Design review of an antibody Fv against a Streptomyces DUF6233 protein

The starting design is an antibody Fv, with heavy and light variable domains, placed against a DUF6233 domain-containing protein from Streptomyces. All structures and binding changes here come from a computational model assessing predicted interfaces, and none is measured.

Target sequence: MRTRRLPGRPPQPAPGWVVRPAPERRGRTVVHDAACRHAAGGGTELGTQEAMDALMRDGARACTDCDAAAVLVPALELGQGHG

Starting design: VH: EVQLVQSGAEVKKPGASVKVSCKASGYNITKKATYWVRQAPGQGLEWIGEIFLEDDYINFNEKFKSRATLTVDTSTSTAYLELSSLRSEDTAVYYCARGSRLDYWGQGTLVTVSS VL: DIQMTQSPSSLSASVGDRVTITCKASQNVRLNFAWFQQKPGKAPKGLIRSITTLESGVPSRFSGSGSGTDFTLTISSLQPEDFATYYCQQGYSDPITFGQGTKVEIK

Modelled complex:
């Protein structure tokens, strides 16, 4: 479905999540909420759907120190089996 | 319910060391960072450092790095701050707090350093 | 180090007053900005995280606003239990730093 703003990108909501390499394990990634101190100074900013997509990749985890695990893991479990 | 209970007040002489304990209940201490913050009498808050076992991560305010040690005993769910080479300006209430959000705090431990 | 400068350092107010406290960061702290309340003899208590999000159990009379370097805590109608010292805090860059505090006293 197209919007009336197709030639320019629609305004994007502020990112709520950040993905970065896991510090304890090479080749793995971790998703944090955007305010998480353990993501400060690095990583790729993601919207919620992008963060959920990132968690579906092999070797990804959600940070338990911030809201990422508490919010995203239940959302993924409810959404499993959807394309 | 989440709770952080700290060890009792300490009186130390300059040059000594102190070890403050922080017993966590109601959560897995390895899944949240433990932060240490102090407050000198009548003053504001000063971050000392943090330890987060899930990330295999310990970090210090550079001011304390040479004198501070942070550990966690997972079998007792207890975090420790040890501060050595104490001076009178280390007199403060020392707090532990849970997580990057500092959402639960211990009751504080007064450490008094005097001759 | 990121300096966190609160204004005012203290204020006197009456129950029912609207209170505004500001905090300026010396550098952009993104979303890693919080407000804490501390009563005498007690540990600090989180009020607002991520600039605008009220912590659980915090009354709706508290609100946070701002972005980047300039932040505001507002208490829309001061209550007796709100007389305390308030601290802003950033965790974006090491070391974690707090503002010097704003003491809110009974007029």
């Amino acid at each position: 479905m197209r919007t009336r703003r197709l030639p320019g990108r629609p305004p994007q909501p502020a990112p709520g999540w950040v993905v970065r390499p896991a510090p304890e394990r090479r080749g793995r990634t971790v998703v944090h909420d955007a305010a998480c101190r353990h993501a400060a100074g690095g990583g790729t900013e993601l919207g919620t759907q992008e963060a959920m997509d990132a968690l579906m990749r092999d070797g990804a985890r959600a940070c338990t120190d911030c809201d990422a695990a508490a919010v995203l893991v239940p959302a993924l479990e409810l959404g499993q089996g959807h394309g | 319910e989440v709770q952080l209970v700290q060890s009792g007040a300490e009186v130390k002489k300059p040059g000594a060391s102190v070890k403050v304990s922080c017993k966590a209940s109601g959560y897995n201490i390895t899944k949240k960072a433990t932060y240490w913050v102090r407050q000198a009498p009548g003053q504001g808050l000063e971050w000392i450092g943090e330890i987060f076992l899930e990330d295999d991560y310990i970090n210090f305010n550079e001011k304390f790095k040479s004198r501070a040690t942070l550990t966690v005993d997972t079998s007792t769910s207890t975090a420790y701050l040890e501060l050595s080479s104490l001076r009178s300006e280390d007199t403060a209430v020392y707090y532990c707090a849970r997580g990057s959000r500092l959402d639960y705090w211990g009751q504080g431990t007064l450490v008094t350093v005097s001759s | 180090d990121i300096q966190m400068t609160q204004s005012p350092s203290s204020l006197s107010a009456s129950v029912g007053d609207r209170v505004t406290i500001t905090c300026k960061a010396s550098q952009n702290v993104r979303l890693n900005f919080a407000w804490f309340q501390q009563k005498p003899g007690k540990a600090p208590k989180g009020l607002i995280r991520s600039i605008t999000t009220l912590e659980s159990g915090v009354p709706s009379r508290f609100s946070g606003s701002g972005s980047g370097t300039d932040f505001t805590l507002t208490i829309s109608s001061l209550q007796p239990e709100d007389f305390a010292t308030y601290y802003c805090q950033q965790g974006y860059s090491d070391p974690i730093t707090f503002g010097q505090g704003t003491k809110v006293e009974i007029k």

Residues are numbered sequentially along each chain, not by an antibody scheme. Both chains close around target R37, which forms salt bridges with heavy E50 and light D94 and touches heavy Y35 and light I96. Heavy CDR-H1 and CDR-H3 hydrogen-bond to the target loop carrying T64 and D65. In CDR-H2, heavy F52 lies against target H38, while heavy E54 and D55 pair with target R61. Light CDR-L1 meets target A35, and heavy R101 and light R49 pair with target D67.

Step 1. Heavy F52→D replaces the CDR-H2 ring that rests against target H38, C63 and D65. The variant's predicted engagement with the target fades, and the starting design remains the current lead. The model cannot place this variant with confidence. Aspartate probably offers too little surface while bringing a negative charge close to target D65.

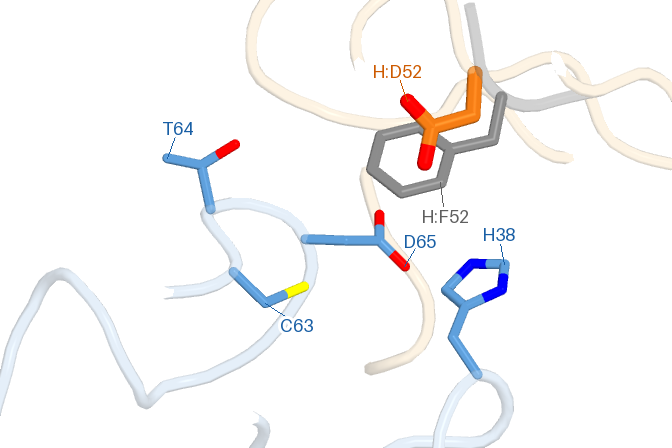
Heavy F52→D near target H38, C63, T64 and D65, with the old side chain gray, the new one orange and the target's residues blue. In every panel, a dashed line is a polar contact in that particular model; the discussion ignores those that don't recur across predictions.

Step 2. Light N32→V removes a CDR-L1 amide that hydrogen-bonds to the backbone of target A35. The computed outcome is positive for binding, and the variant becomes the current lead. Valine nestles against target A35 and R37, and light L31 now reaches target A34, although heavy E50 sits less snugly against target R37. A compact nonpolar group seems to suit this alanine-rich surface better than the amide does.

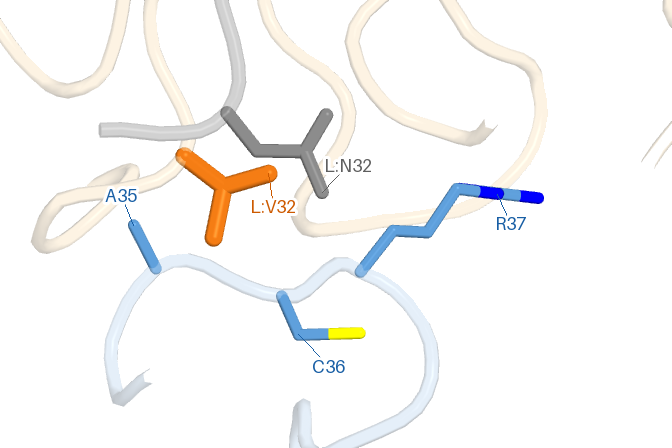
Light N32→V beside target A35, C36 and R37.

Step 3. Heavy F52→Y adds a hydroxyl to the ring touching target H38 and D65. Set against the current lead, the variant is a predicted equivalent binder and is not kept. Tyrosine holds both contacts and adds hydrogen bonds to target T64 and the D65 backbone. These may only repay the cost of taking the hydroxyl out of water.

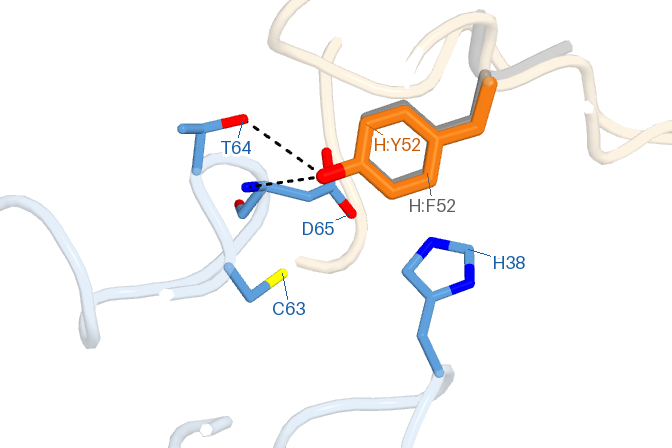
Heavy F52→Y with target H38, C63, T64 and D65.

Step 4. Heavy S100→G strips the side chain from a CDR-H3 residue that hydrogen-bonds to target D65 through both backbone and hydroxyl. The mutation looks binding-neutral in the model and is set aside. The backbone bond survives, heavy E50 gains a hydrogen bond to target H38, and heavy D56 meets target E24. The hydroxyl appears dispensable.

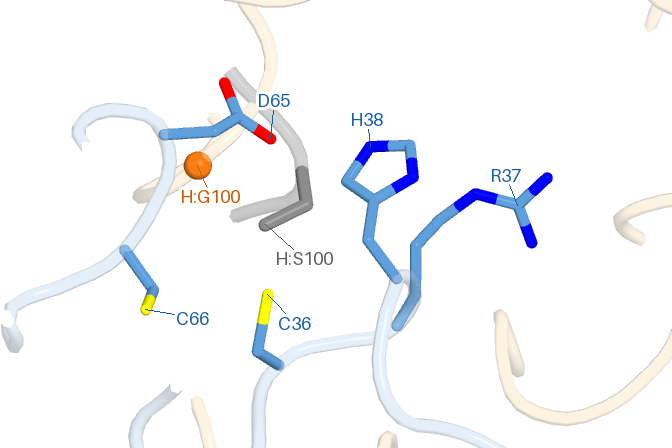
Heavy S100→G among target C36, R37, H38, D65 and C66.

Step 5. Heavy D55→G removes a CDR-H2 acid that touches target P23 and pairs with target R61, but also lies near the like charge of target E24. The variant is predicted to bind about as strongly as the current lead, which stays. Glycine hardly reaches these residues, and heavy E54 loses its close fit against target R61. In this background, lost attraction and relieved repulsion may cancel.

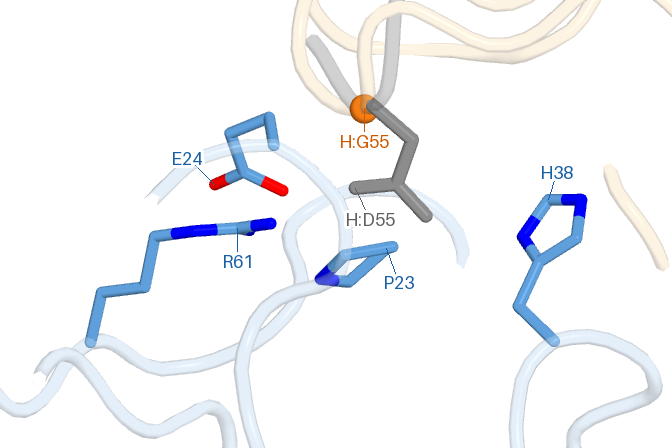
Heavy D55→G with target P23, E24, H38 and R61.

Step 6. Heavy K31→V changes a CDR-H1 residue that leans on target T64 and makes backbone hydrogen bonds to target T64 and D65. Modelled engagement likely remains steady, and lysine stays. Valine retains both T64 interactions, while the D65 bond goes and heavy E54 loosens against target R61. The lysine's charge seems to matter little here.

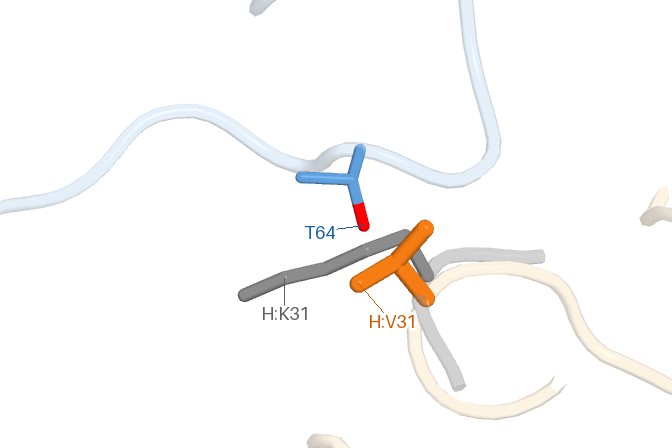
Heavy K31→V next to target T64.

Step 7. Heavy S100→A removes only the hydroxyl that bonds to target D65. Computed against the current lead, the outcome is positive for binding, so alanine is carried forward. The backbone bond to target D65 persists, and heavy Y57 loses touch with target H38. These contacts do not explain the gain. Possibly a methyl avoids burying a polar group while filling space that glycine leaves empty.

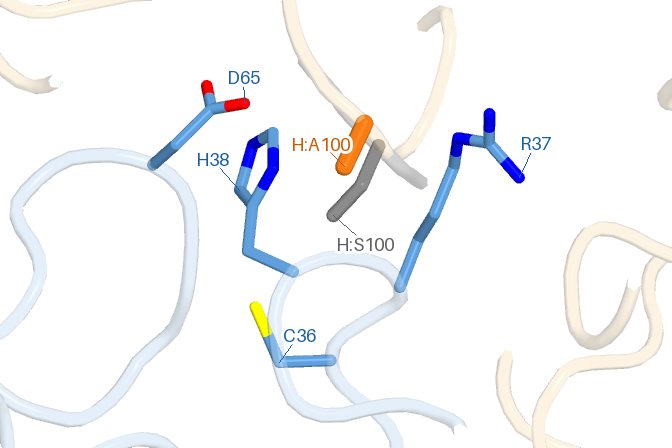
Heavy S100→A among target C36, R37, H38 and D65.

Step 8. Heavy G99→T adds a branched side chain where CDR-H3 only grazes target D65. The variant is a far weaker predicted binder and is dropped. Threonine presses on target D65 and heavy A100 meets target R37. However, heavy K31 and K32 lose their close contacts with target T64 and D65, and heavy Y35 loses a hydrogen bond to target R37. The added bulk probably pushes the target loop away from CDR-H1.

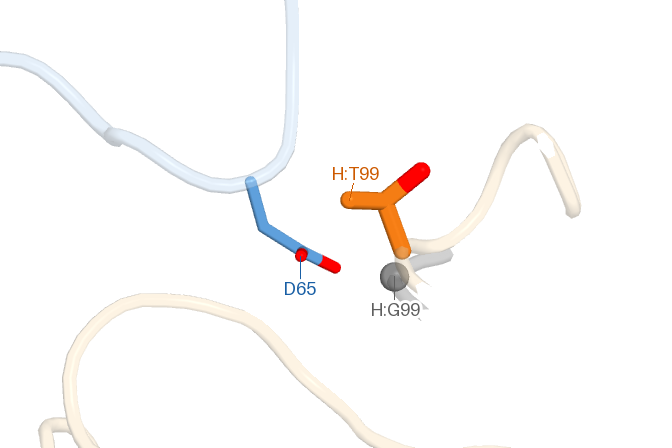
Heavy G99→T beside target D65.

Step 9. Heavy F52→Y returns to the ring against target H38 and D65, now with heavy A100 in place. The model suggests that it hurts binding, so the current lead stands. Tyrosine keeps the ring contacts, but the extra hydrogen bonds of step 3 are absent, and heavy Y35 loses its bond to target R37. The hydroxyl's value seems to depend on its surroundings.

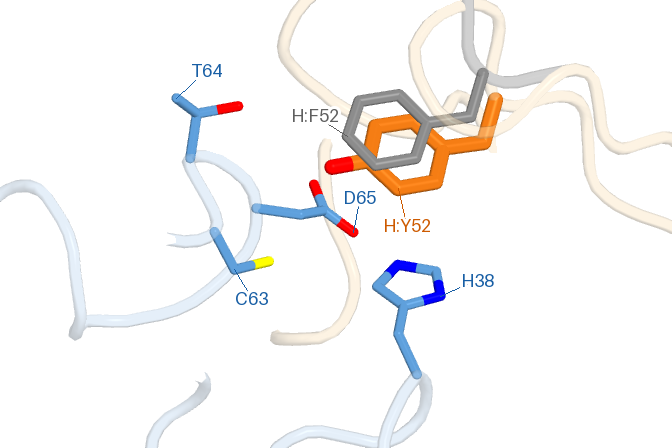
Heavy F52→Y near target H38, C63, T64 and D65.

Step 10. Heavy K32→R, heavy E50→A, light L31→S and light G91→R are made together. Beforehand, heavy K32 holds target T64 and D65, heavy E50 pairs with target R37, light L31 covers target A34 and A35, and the light G91 backbone in CDR-L3 bonds to target R37. The variant is predicted to bind far less strongly and is discarded. No reliable pose emerges, and no single mutation can be blamed. Removing an acid and adding an arginine around target R37 plausibly makes that site repulsive.

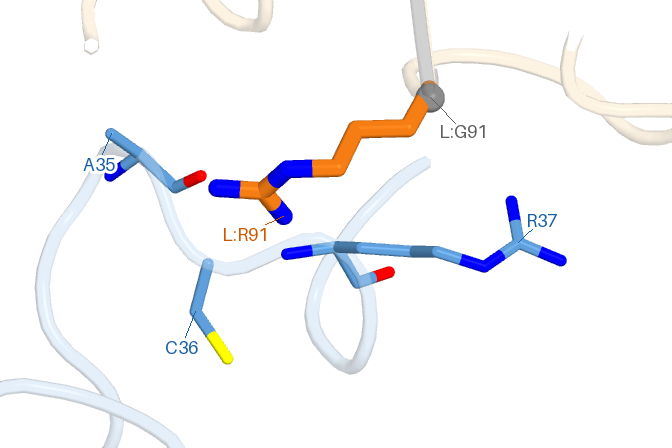
Light G91→R near target A35, C36 and R37, with the variant laid onto the earlier design's pose.

Step 11. Heavy D55→G, now alongside heavy A100, again removes the acid that meets target P23 and R61. Predicted engagement fades, and the mutation is not kept. Glycine makes almost no contact, although heavy D56 reaches target E24 and heavy Y57 regains target H38. Unlike in step 5, the aspartate in this lead is not close to target E24, so removing it may cost a salt bridge without relieving any repulsion.

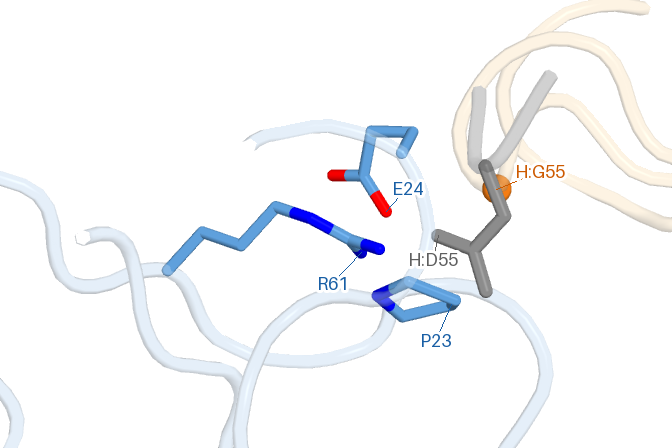
Heavy D55→G facing target P23, E24 and R61.

Step 12. Heavy F52→Y, D55→E, Y57→T and L102→M arrive together. Heavy F52 touches target H38 and D65, and heavy D55 meets target P23 and R61. Heavy Y57 in CDR-H2 and L102 in CDR-H3 have no consistent target contact. The computed outcome is positive for binding, and all four enter the current lead. Heavy E55 bridges both target R20 and R61 and still touches P23, though it lies near target E24. Heavy Y52 keeps the ring contacts, heavy T57 and M102 make no stable ones, and heavy E54 loses its bond to target T64. Glutamate's longer reach is a plausible contributor, but it is not tested alone.

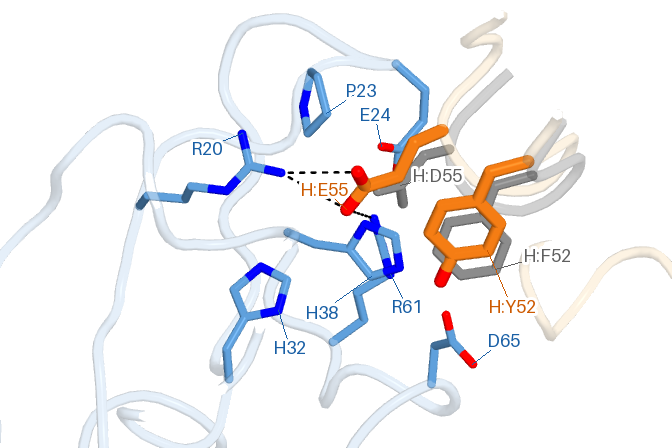
Heavy D55→E and F52→Y with target R20, P23, E24, H32, H38, R61 and D65.

Step 13. Heavy E50→W exchanges the CDR-H2 acid paired with target R37 for a large ring. Set against the current lead, the variant is a much weaker modelled binder and is rejected. Tryptophan lies against target H38, heavy A100 loses its contact with that histidine, and the salt bridge is gone. Both lost charge pairing and crowding probably contribute.

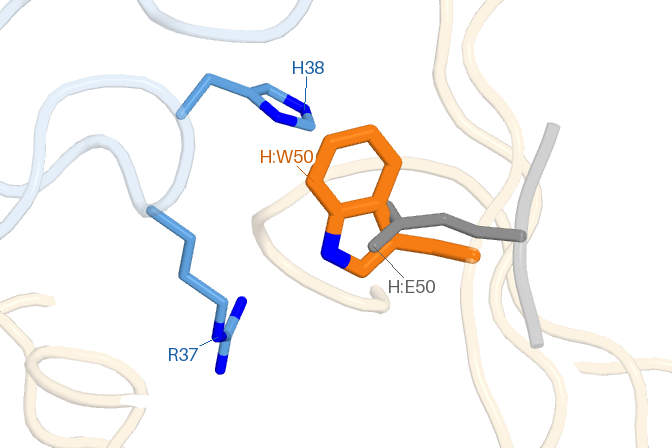
Heavy E50→W beside target R37 and H38.

Step 14. Heavy G99→Y places a ring where glycine just brushes target D65. The model indicates that it hurts binding badly, so glycine stays. Tyrosine contacts target D65, but heavy K32 loses that contact and heavy A100 leaves target H38. Heavy Y35 switches its hydrogen bond from target R37 to H38. As with threonine, a side chain here seems to displace more useful contacts.

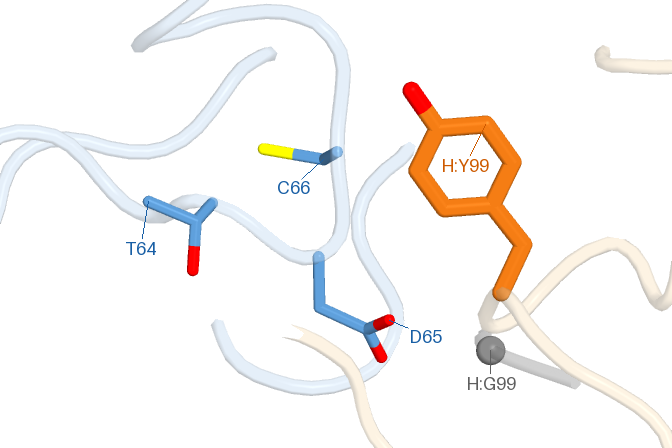
Heavy G99→Y near target T64, D65 and C66.

Step 15. Heavy Y52→F takes the hydroxyl back off the ring lying against target H38 and D65. The variant is expected to bind about as strongly as the current lead, so tyrosine remains. Both contacts persist, and light Y92 picks up target G41. This suggests that the gain in step 12 comes from the other three mutations, singly or together.

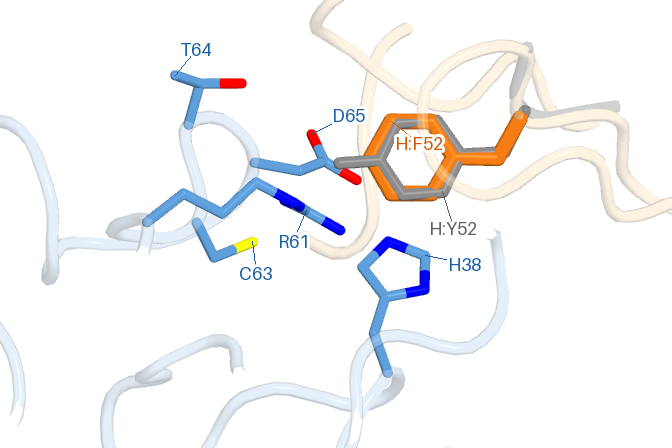
Heavy Y52→F with target H38, R61, C63, T64 and D65.

Step 16. Light V32→Y enlarges the side chain that sits against target A35 and R37. Predicted engagement fades, and valine is retained. Tyrosine touches target A35, C36, R37 and A40 and bonds to the A34 backbone. Meanwhile, light L31 loses target A34 and light Y92 loses target A40. The ring seems to take over its neighbors' contacts while fitting less well.

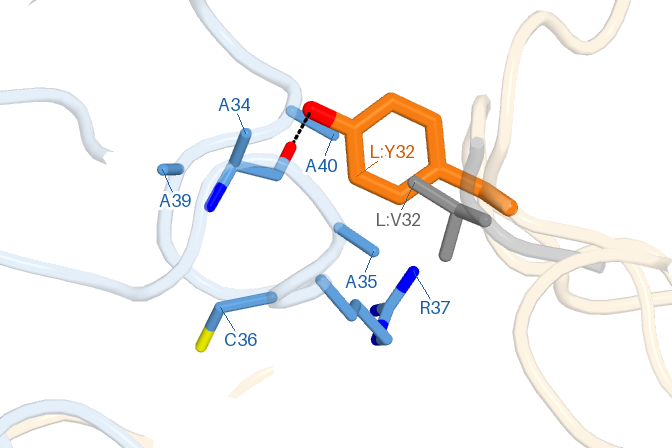
Light V32→Y among target A34, A35, C36, R37, A39 and A40.

The best design overall is the lead from step 12, carrying light N32→V and heavy F52→Y, D55→E, Y57→T, S100→A and L102→M. Its predicted binding is far better than the starting design's, and its modelled interface is moderately confident.

Final design: VH: EVQLVQSGAEVKKPGASVKVSCKASGYNITKKATYWVRQAPGQGLEWIGEIYLEEDTINFNEKFKSRATLTVDTSTSTAYLELSSLRSEDTAVYYCARGARMDYWGQGTLVTVSS VL: DIQMTQSPSSLSASVGDRVTITCKASQNVRLVFAWFQQKPGKAPKGLIRSITTLESGVPSRFSGSGSGTDFTLTISSLQPEDFATYYCQQGYSDPITFGQGTKVEIK

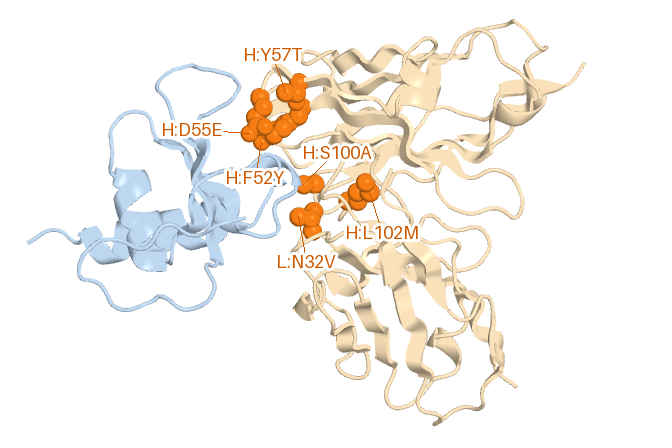
The whole final complex, with the target pale blue, the binder pale orange and the side chains that differ from the start as orange spheres.

The predictions favor a binder that encloses target R37, with acids at heavy 50 and light 94 and support from heavy Y35 and light G91 and I96. They favor a close approach to target T64 and D65 through backbone hydrogen bonds, with glycine at heavy 99 and alanine at heavy 100. Heavy 31 tolerates valine. Heavy 52 suits an aromatic ring against target H38, with no consistent benefit from a hydroxyl, and light 32 suits a compact nonpolar side chain.

At the edge, an acid at heavy 55 facing target R61 is useful in some backgrounds, and glutamate also reaches target R20. The salt bridges from heavy R101 and light R49 to target D67, and from light R30 to target E45, appear in the final model but are untested. The predictions argue against bulk at heavy 99, a large ring at light 32, aspartate at heavy 52 and giving up the acid at heavy 50.